Edits to a minibinder against UPF0301 protein EYO43_02775

Target, UPF0301 protein EYO43_02775: MINKTNQINNFVGQLLIASPSLNDPNFHQTVTYICENDESGSFGLIINRPMKTNISEVLNQLNLDTPNEPGNFPVLQGGPVGLERGFVLHKEGEWENTSRINEDISITTSKDILLSMASGNGPSESLLILGYSGWGAGQLEQELKTNSWINAPASQDILFTVPYKNRWEEAINLLGVNVSNISGQIGHA

Starting binder: RRRLSIRARLREIDLARLRGEPEPPTSPYFFEDGPSFVGSSAELREIEYAYLRRRYAEELEAAQ

Co-folded model of the target and the binder:
């Protein structure tokens, strides 16, 4: 049995999966990774909305050489706010402004990680994200209660391997939502 | 001792934008040459501003 208090107060490292009924064009069919959560609100990054822009174009605009060609990975749109602000979700490694989200995932907001990526010394897995999503105090809890979102555990496969277009459906399947509905919920309360 | 979370620093920048105030220094914490990748700067700021007004104005007024 999962400790409800810890789940309610610790959304960090979980996915927010937009319910099918969520029609806000900023969030329709999105999967958002929660990076920070406390009593004053939450901060998250959408991980399934690729932009037309590639990582190499961002590095070029920052005047960084790319001798190892970082590949043709799209930049992701993390939300409707601050699209000029960059974030890198990544596995292990520390850069100047790295914050650990959990055992496996960190977020870096300093440009030094981009230099490492351009020179072939970046993290083994990373997402370059522009823009972010935010919730004010109590707002995420309210939206969960009204079924705007379904929260789910994250996996490294969903963050780094599953194709962007499949992430929404894979995130729902991670919880086994359809399996929990066999003959209704056990002990229905 | 005074290490602000990413959310707290973003909130500070966003409120400065809403109020028309100088933004606090963000280097080296955020990418400075962002999003010529996404629409015009004016169009982007209009969309962002509308979203931020809804998100923060209600919260700030309720706190006082």
């Amino acid at each position: 049995m999962i400790n409800k208090t810890n789940q309610i107060n610790n959304f960090v490292g979980q996915l927010l999966i937009a319910s099918p009924s969520l029609n806000d064009p900023n969030f329709h069919q999105t999967v958002t990774y929660i990076c920070e959560n406390d009593e004053s609100g939450s901060f998250g990054l959408i991980i399934n909305r690729p932009m037309k822009t590639n990582i190499s174009e961002v590095l070029n605009q920052l005047n960084l050489d790319t001798p190892n060609e970082p590949g043709n990975f799209p930049v992701l749109q993390g939300g409707p706010v601050g699209l000029e602000r960059g974030f890198v979700l990544h596995k292990e490694g520390e850069w100047e402004n790295t914050s650990r989200i959990n055992e496996d995932i960190s977020i870096t907001t300093s440009k030094d990680i981009l230099l490492s990526m351009a020179s072939g010394n970046g993290p083994s897995e990373s997402l370059l994200i522009l823009g972010y999503s935010g919730w004010g105090a109590g707002q995420l809890e309210q939206e969960l209660k009204t079924n705007s979102w379904i929260n789910a555990p994250a996996s490294q496969d969903i963050l780094f391997t599953v194709p962007y277009k499949n992430r929404w459906e894979e995130a729902i399947n991670l919880l086994g939502v359809n399996v929990s509905n066999i003959s209704g919920q056990i002990g229905h309360a | 001792r005074r290490r602000l979370s990413i959310r707290a620093r973003l909130r500070e920048i966003d409120l400065a934008r809403l109020r028309g105030e100088p933004e606090p220094p963000t280097s080296p914490y955020f990418f400075e040459d962002g999003p010529s990748f996404v629409g015009s700067s004016a169009e982007l700021r209009e969309i962002e501003y509308a979203y931020l007004r809804r998100r923060y104005a209600e919260e700030l007024e309720a706190a006082q």

All structures and binding outcomes described here were predicted by computation rather than measured.

(1) The first round tested Y29I in the binder's central loop, where the tyrosine lay against target N97 and made a backbone hydrogen bond to target T109. The variant ranked about level with the start, which remained the working design. It could not be placed reliably on the target, so contacts offered no explanation.

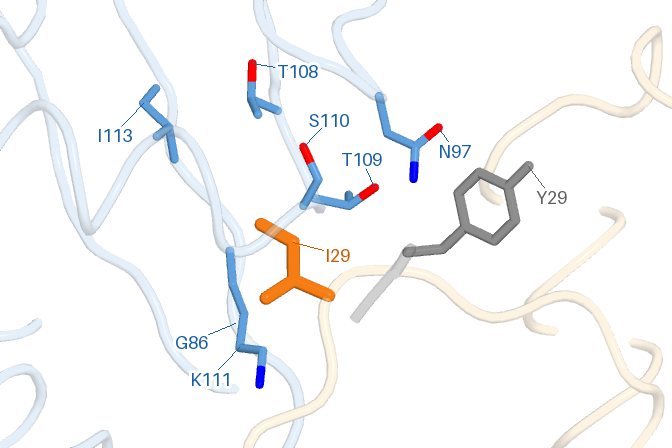
Y29I laid onto the earlier pose near target N97, T109 and K111, with the old side chain gray, the new one orange and target residues blue. In every panel, a dashed line is a polar contact in that particular model; a bond that most other predictions lack is treated as absent in the text.

(2) T26A altered a loop threonine that had no lasting contact with the target. The ranking hardly moved, and the edit was not kept. Alanine made no stable contact either, consistent with a position outside the interface.

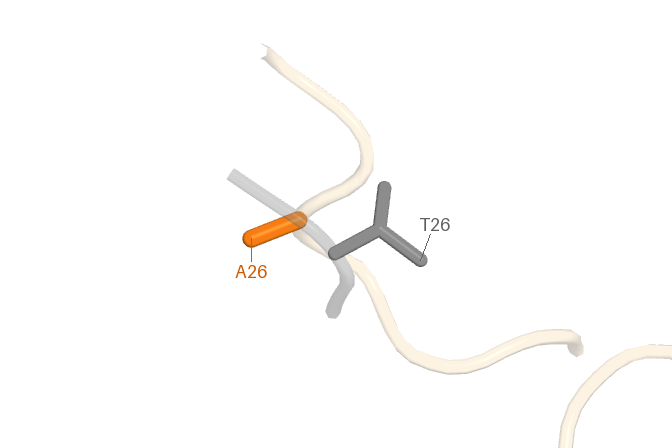
T26A, with no target residue close enough to be drawn.

(3) This round combined R7M/L10V/Y29F/Y56T. In the binder's first helix, R7 hydrogen-bonded to target S40 and W135, and L10 nestled against target F43, F87 and Y132. Y29 met target N97 and T109, while Y56 had no regular partner. The combination underperformed in silico and was dropped. Its binding mode was uncertain. Lost arginine hydrogen bonds or poorer filling of the aromatic patch could have contributed.

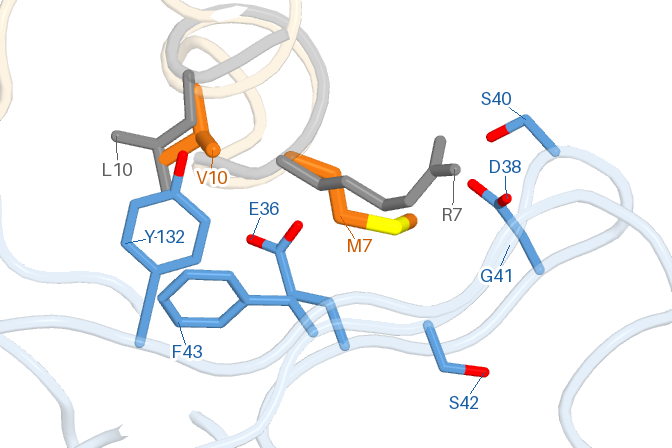
R7M and L10V near target E36, D38, S40, F43 and Y132.

(4) I6Y replaced an isoleucine that rested against target F43, I107 and T109 and formed a backbone hydrogen bond to target E36. It ranked lower and was discarded. No dependable pose emerged, but tyrosine may have been too bulky or polar for this largely hydrophobic site.

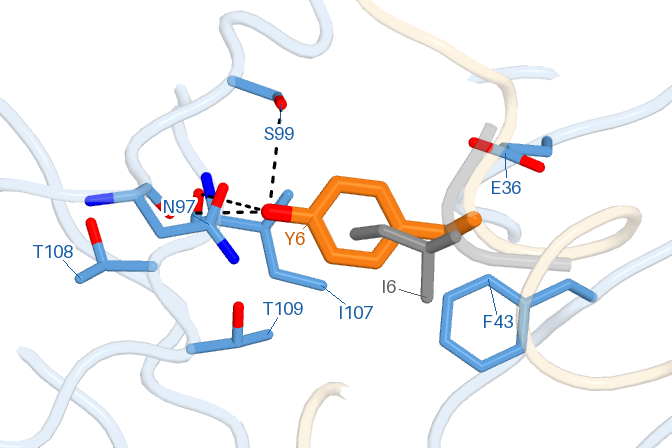
I6Y near target E36, F43, I107 and T109.

(5) I6R/D14Y/G34A/F37D changed the same isoleucine along with D14, which formed a salt bridge with target R85 and a hydrogen bond with target Y132. In the loop, G34 grazed target E84, and F37 covered target T53, V58, Q61 and L130. The set was computed to be unfavorable and was rejected. Its placement was unresolved. Charges at two packing positions and removal of the salt bridge were plausible but inseparable causes.

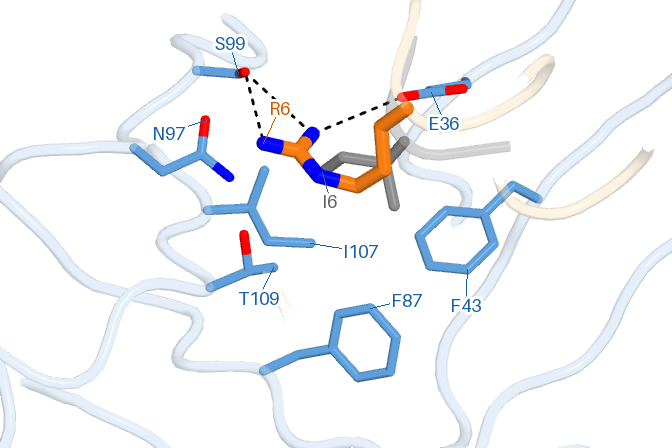
I6R near target E36, F43, F87 and I107.

(6) R55M, in the second helix, replaced an arginine that lay against target G134 and hydrogen-bonded to its backbone. The variant ranked far higher and became the working design. Methionine kept the packing contact without the hydrogen bond. A flexible, uncharged side chain may have suited this surface because it costs less than arginine to remove from water.

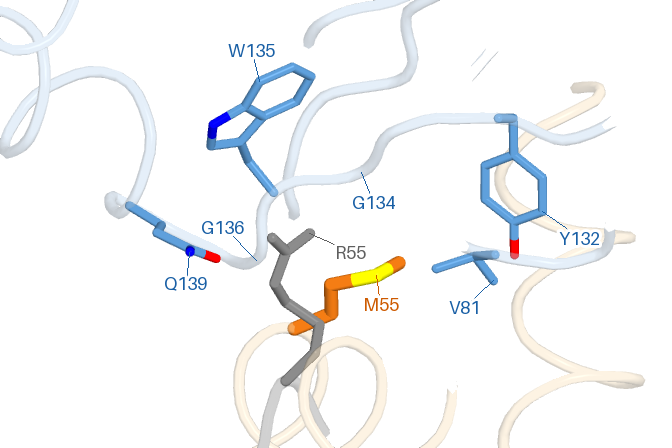
R55M near target V81, Y132, G134 and W135.

(7) R7T shortened a residue that now formed a salt bridge with target D38, hydrogen-bonded to target S40 and stretched along target S40 through F43. It underperformed in silico, so arginine stayed. Threonine retained the backbone bond to target E36 and added another hydrogen bond there, but no longer reached target D38, S42 or F43. Binder I6 and L10 also lost some packing. Both length and positive charge probably mattered.

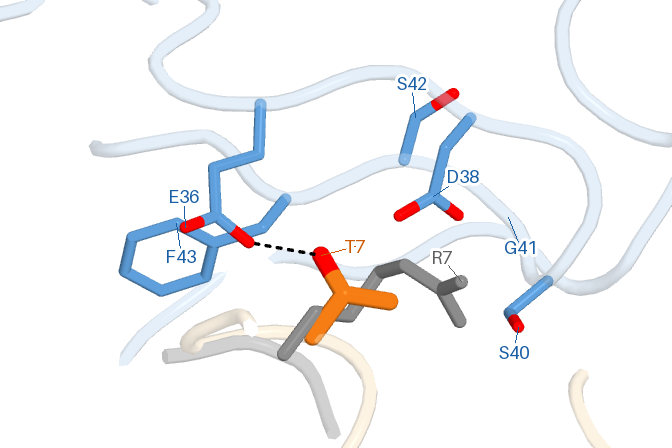
R7T near target E36, D38, S40 and F43.

(8) Y29I was tested again, now alongside M55, with the tyrosine still touching target N97 and T109. It was computed to be roughly neutral and was not adopted. Isoleucine lay against target G86 instead, while binder F30 and F31 lost contact with target F87 and T109, respectively. The loop apparently tolerated more than one arrangement.

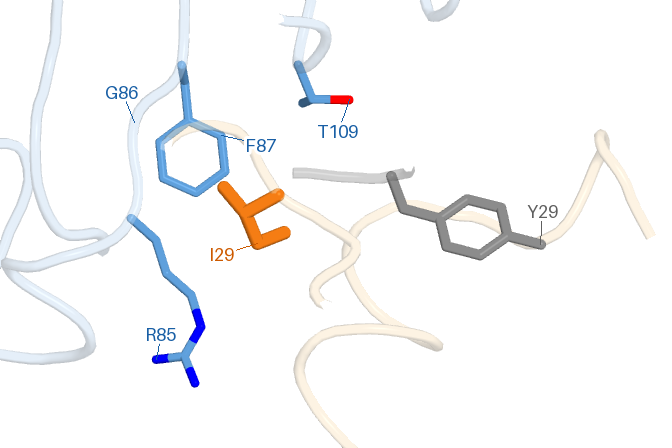
Y29I near target R85, G86, F87 and T109, with the old binder laid onto the new pose.

(9) F31L removed a loop ring surrounded by target G86 through V88, T109 through K111, L114 and L128. The ranking was essentially unchanged, and phenylalanine was retained. Leucine touched only target R85. The contacts did not explain why losing so much packing made so little difference.

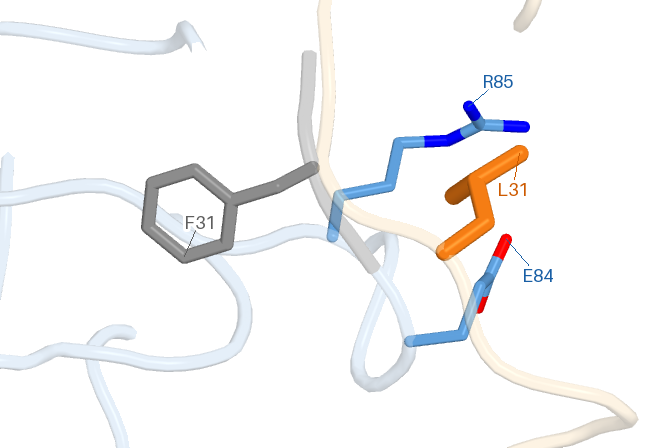
F31L near target E84 and R85, with the old binder laid onto the new pose.

(10) I6V/F31Y/E48R/E58D revisited two packing positions and changed two glutamates in the second helix. E48 lay against target V81 and hydrogen-bonded to the backbone of target G82, near the like-charged target E84. E58 only brushed target A137. The variant ranked far lower and was dropped. V6 exchanged target I107 for F87, Y31 moved to target Q61, L62 and E84, R48 made only glancing contacts, and D58 had no stable partner. Losing the E48 interactions may have been costly, although this round did not isolate that effect.

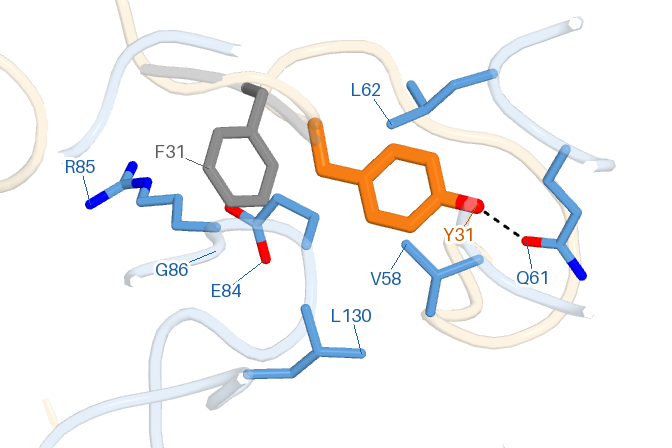
F31Y near target Q61, L62 and E84.

(11) E48V changed only the glutamate that met target V81 and G82. It was computed to be strongly unfavorable and was not kept. The complex could not be modelled with confidence. Valine's side chain cannot hydrogen-bond, so the bond to the target backbone plausibly outweighed any repulsion from target E84.

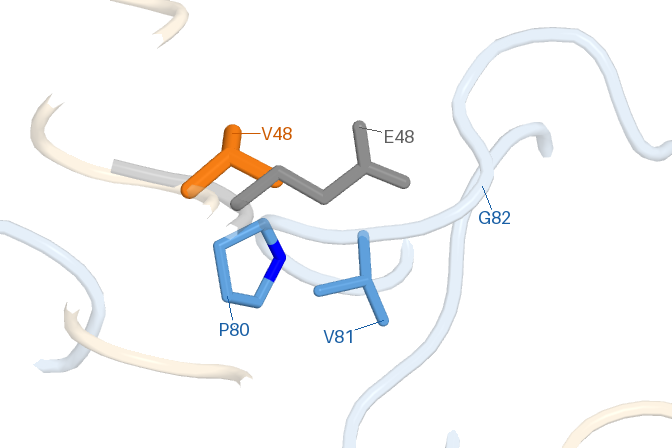
E48V near target P80, V81 and G82.

(12) I13Q replaced a first-helix isoleucine that leaned on target R85. The two designs ranked about equally, and isoleucine stayed. Glutamine scarcely reached that arginine, but binder L10 and Y29 gained contact with it as the loop's packing shifted, perhaps compensating.

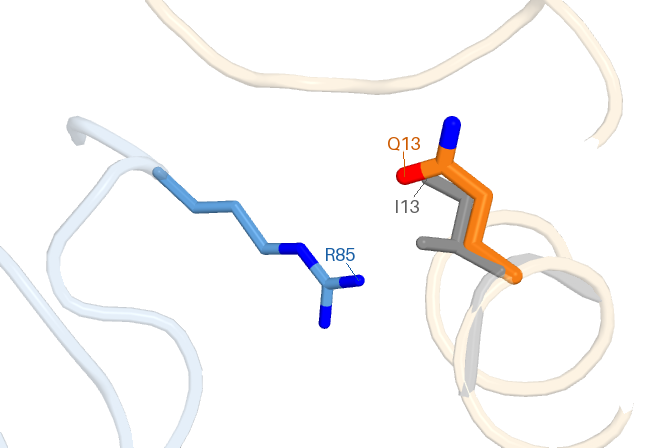
I13Q beside target R85.

(13) P28E/G34I/F37E/V38L lay entirely in the loop. P28 made a backbone hydrogen bond to target N97, G34 had no persistent partner, F37 covered target V58, Q61 and L130, and V38 touched target L83. The set outperformed the working design in silico, and all four edits were carried forward. E28 kept the backbone bond, I34 took over target V58 and L130, E37 skimmed target T53, and L38 reached both target M51 and L83. Elsewhere, binder R3 and P35 gained packing, while E23 lost a salt bridge to target R85. Redistributed hydrophobic contact may have helped, but no single edit could be credited.

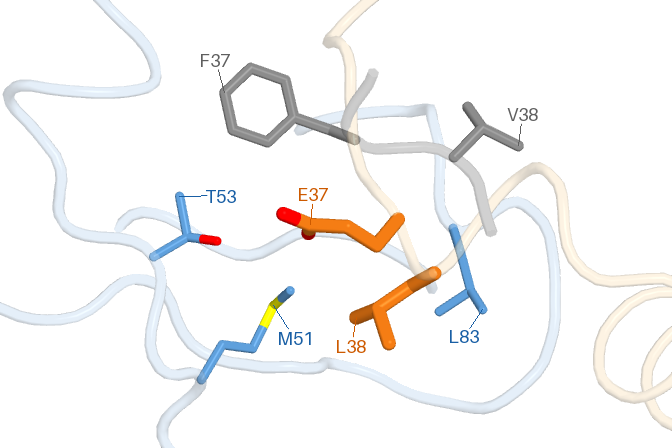
F37E and V38L near target M51, T53 and L83, with the old binder laid onto the new pose.

(14) Next came R3M/I6V/D14R/L38R. R3 hydrogen-bonded to target E96 and N97, I6 occupied its site by target F43, D14 bonded to target Y132, and L38 rested on target M51 and L83. The variant underperformed by a wide margin in silico and was discarded. No reliable geometry was obtained. Arginine could have been repelled by target R85 at position 14, or poorly matched to the nonpolar surface at position 38.

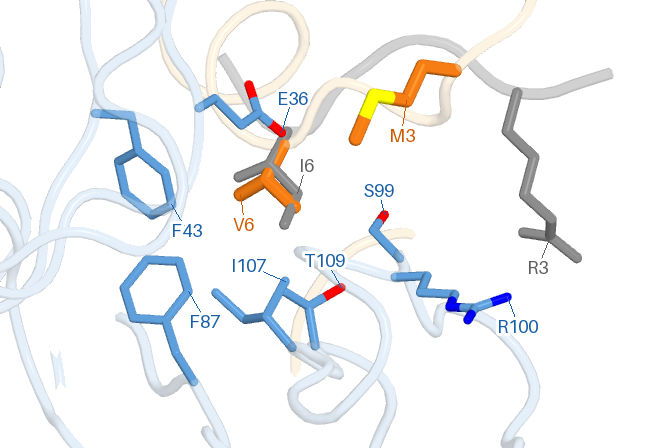
I6V and R3M near target E36, F43, S99 and I107.

(15) R54Q removed a charge from the second helix, where the arginine made marginal contact with target Q139. The computed effect was negligible, and the edit was left out. Glamutine touched the same residue just as lightly, suggesting that the charge contributed little.

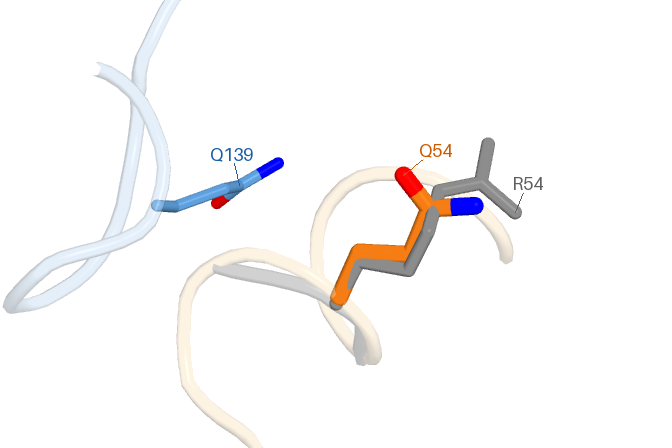
R54Q beside target Q139.

(16) S27L replaced a loop serine with no consistent target contact. It was computed to be favorable and joined the working design. Leucine settled against target T109 and made a backbone hydrogen bond to target R85. Binder E23 regained its salt bridge with that arginine, and R7 gained a bond to target G41. E28 switched its hydrogen bond from target N97 to K111, while Y29 lost its bond to target T109. The gain probably reflected both new packing and a resettled loop.

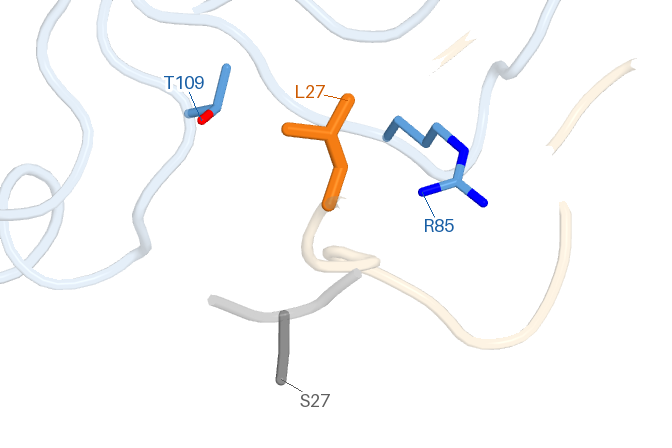
S27L near target R85 and T109, with the old binder laid onto the new pose.

(17) E58D, now alone, shortened the glutamate that grazed target A137. It ranked on a par with the working design and was not retained. Aspartate made no lasting contact, suggesting a peripheral position and an unlikely cause of the decline in round 10.

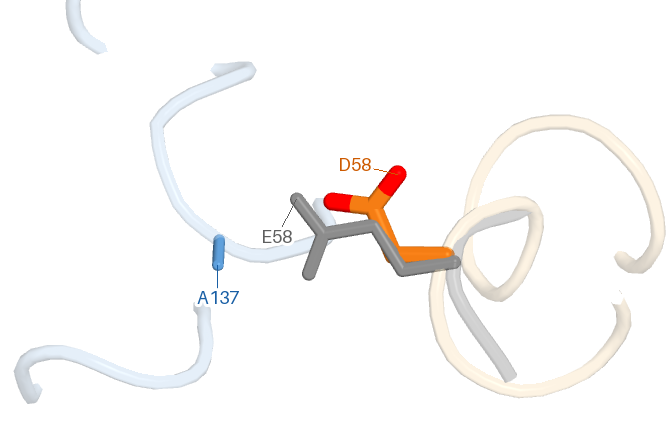
E58D near target A137.

(18) S5Q lengthened a serine just before the first helix that hydrogen-bonded to target E36. The variant ranked lower, and serine was kept. Glutamine touched that glutamate without the bond. Although some contacts formed elsewhere, binder L27 lost target T109 and E28 lost its bond to target K111. The short hydroxyl side chain probably offered better hydrogen-bond geometry.

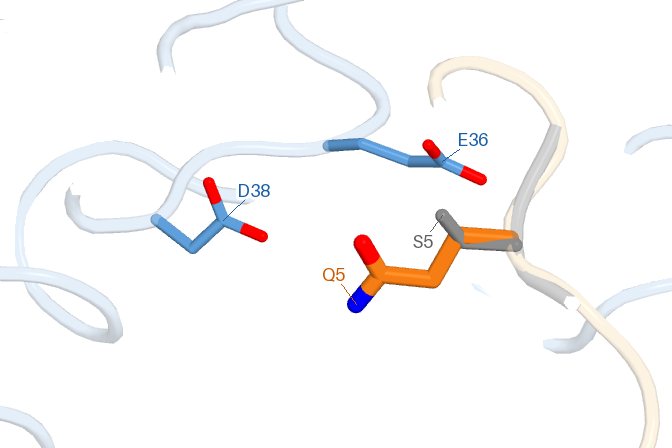
S5Q near target E36 and D38.

The best design carried S27L/P28E/G34I/F37E/V38L/R55M, ranked far higher than the start and had a confidently predicted interface.

Final binder: RRRLSIRARLREIDLARLRGEPEPPTLEYFFEDIPSELGSSAELREIEYAYLRRMYAEELEAAQ

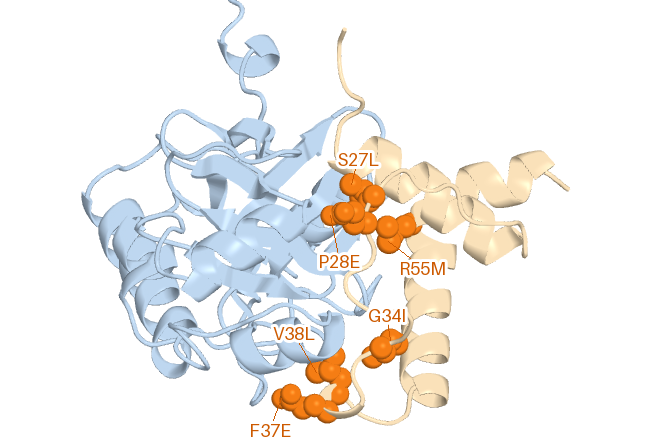
The final complex, with the target pale blue, the binder pale orange and side chains differing from the start as orange spheres.

In and just before the binder's first helix, the predictions favored a small hydrogen-bonding residue at position 5 for target E36 and a long cationic one at 7 for target D38 and S40. Aliphatic I6 and L10 covered the patch around target F43, although L10 was never edited alone. In the second helix, they favored glutamate at 48 against target V81 and G82, and methionine over arginine at 55 beside target G134.

In the loop, they favored leucine at 27 against target T109 and, as a group, glutamates at 28 and 37 with aliphatic residues at 34 and 38. In the final model, the latter pair lay against target L83, and E37 hydrogen-bonded to target K52 and T53. Binder F30 and F31 covered target L130 and paired with the backbone of target E84, though the loop's contacts varied between models.

The single edits tried at binder positions 13, 26, 29, 31, 54 and 58 made little difference. The predictions argued against a longer side chain at 5, a bulky aromatic at 6, a short neutral residue at 7 and, most strongly, loss of the glutamate at 48.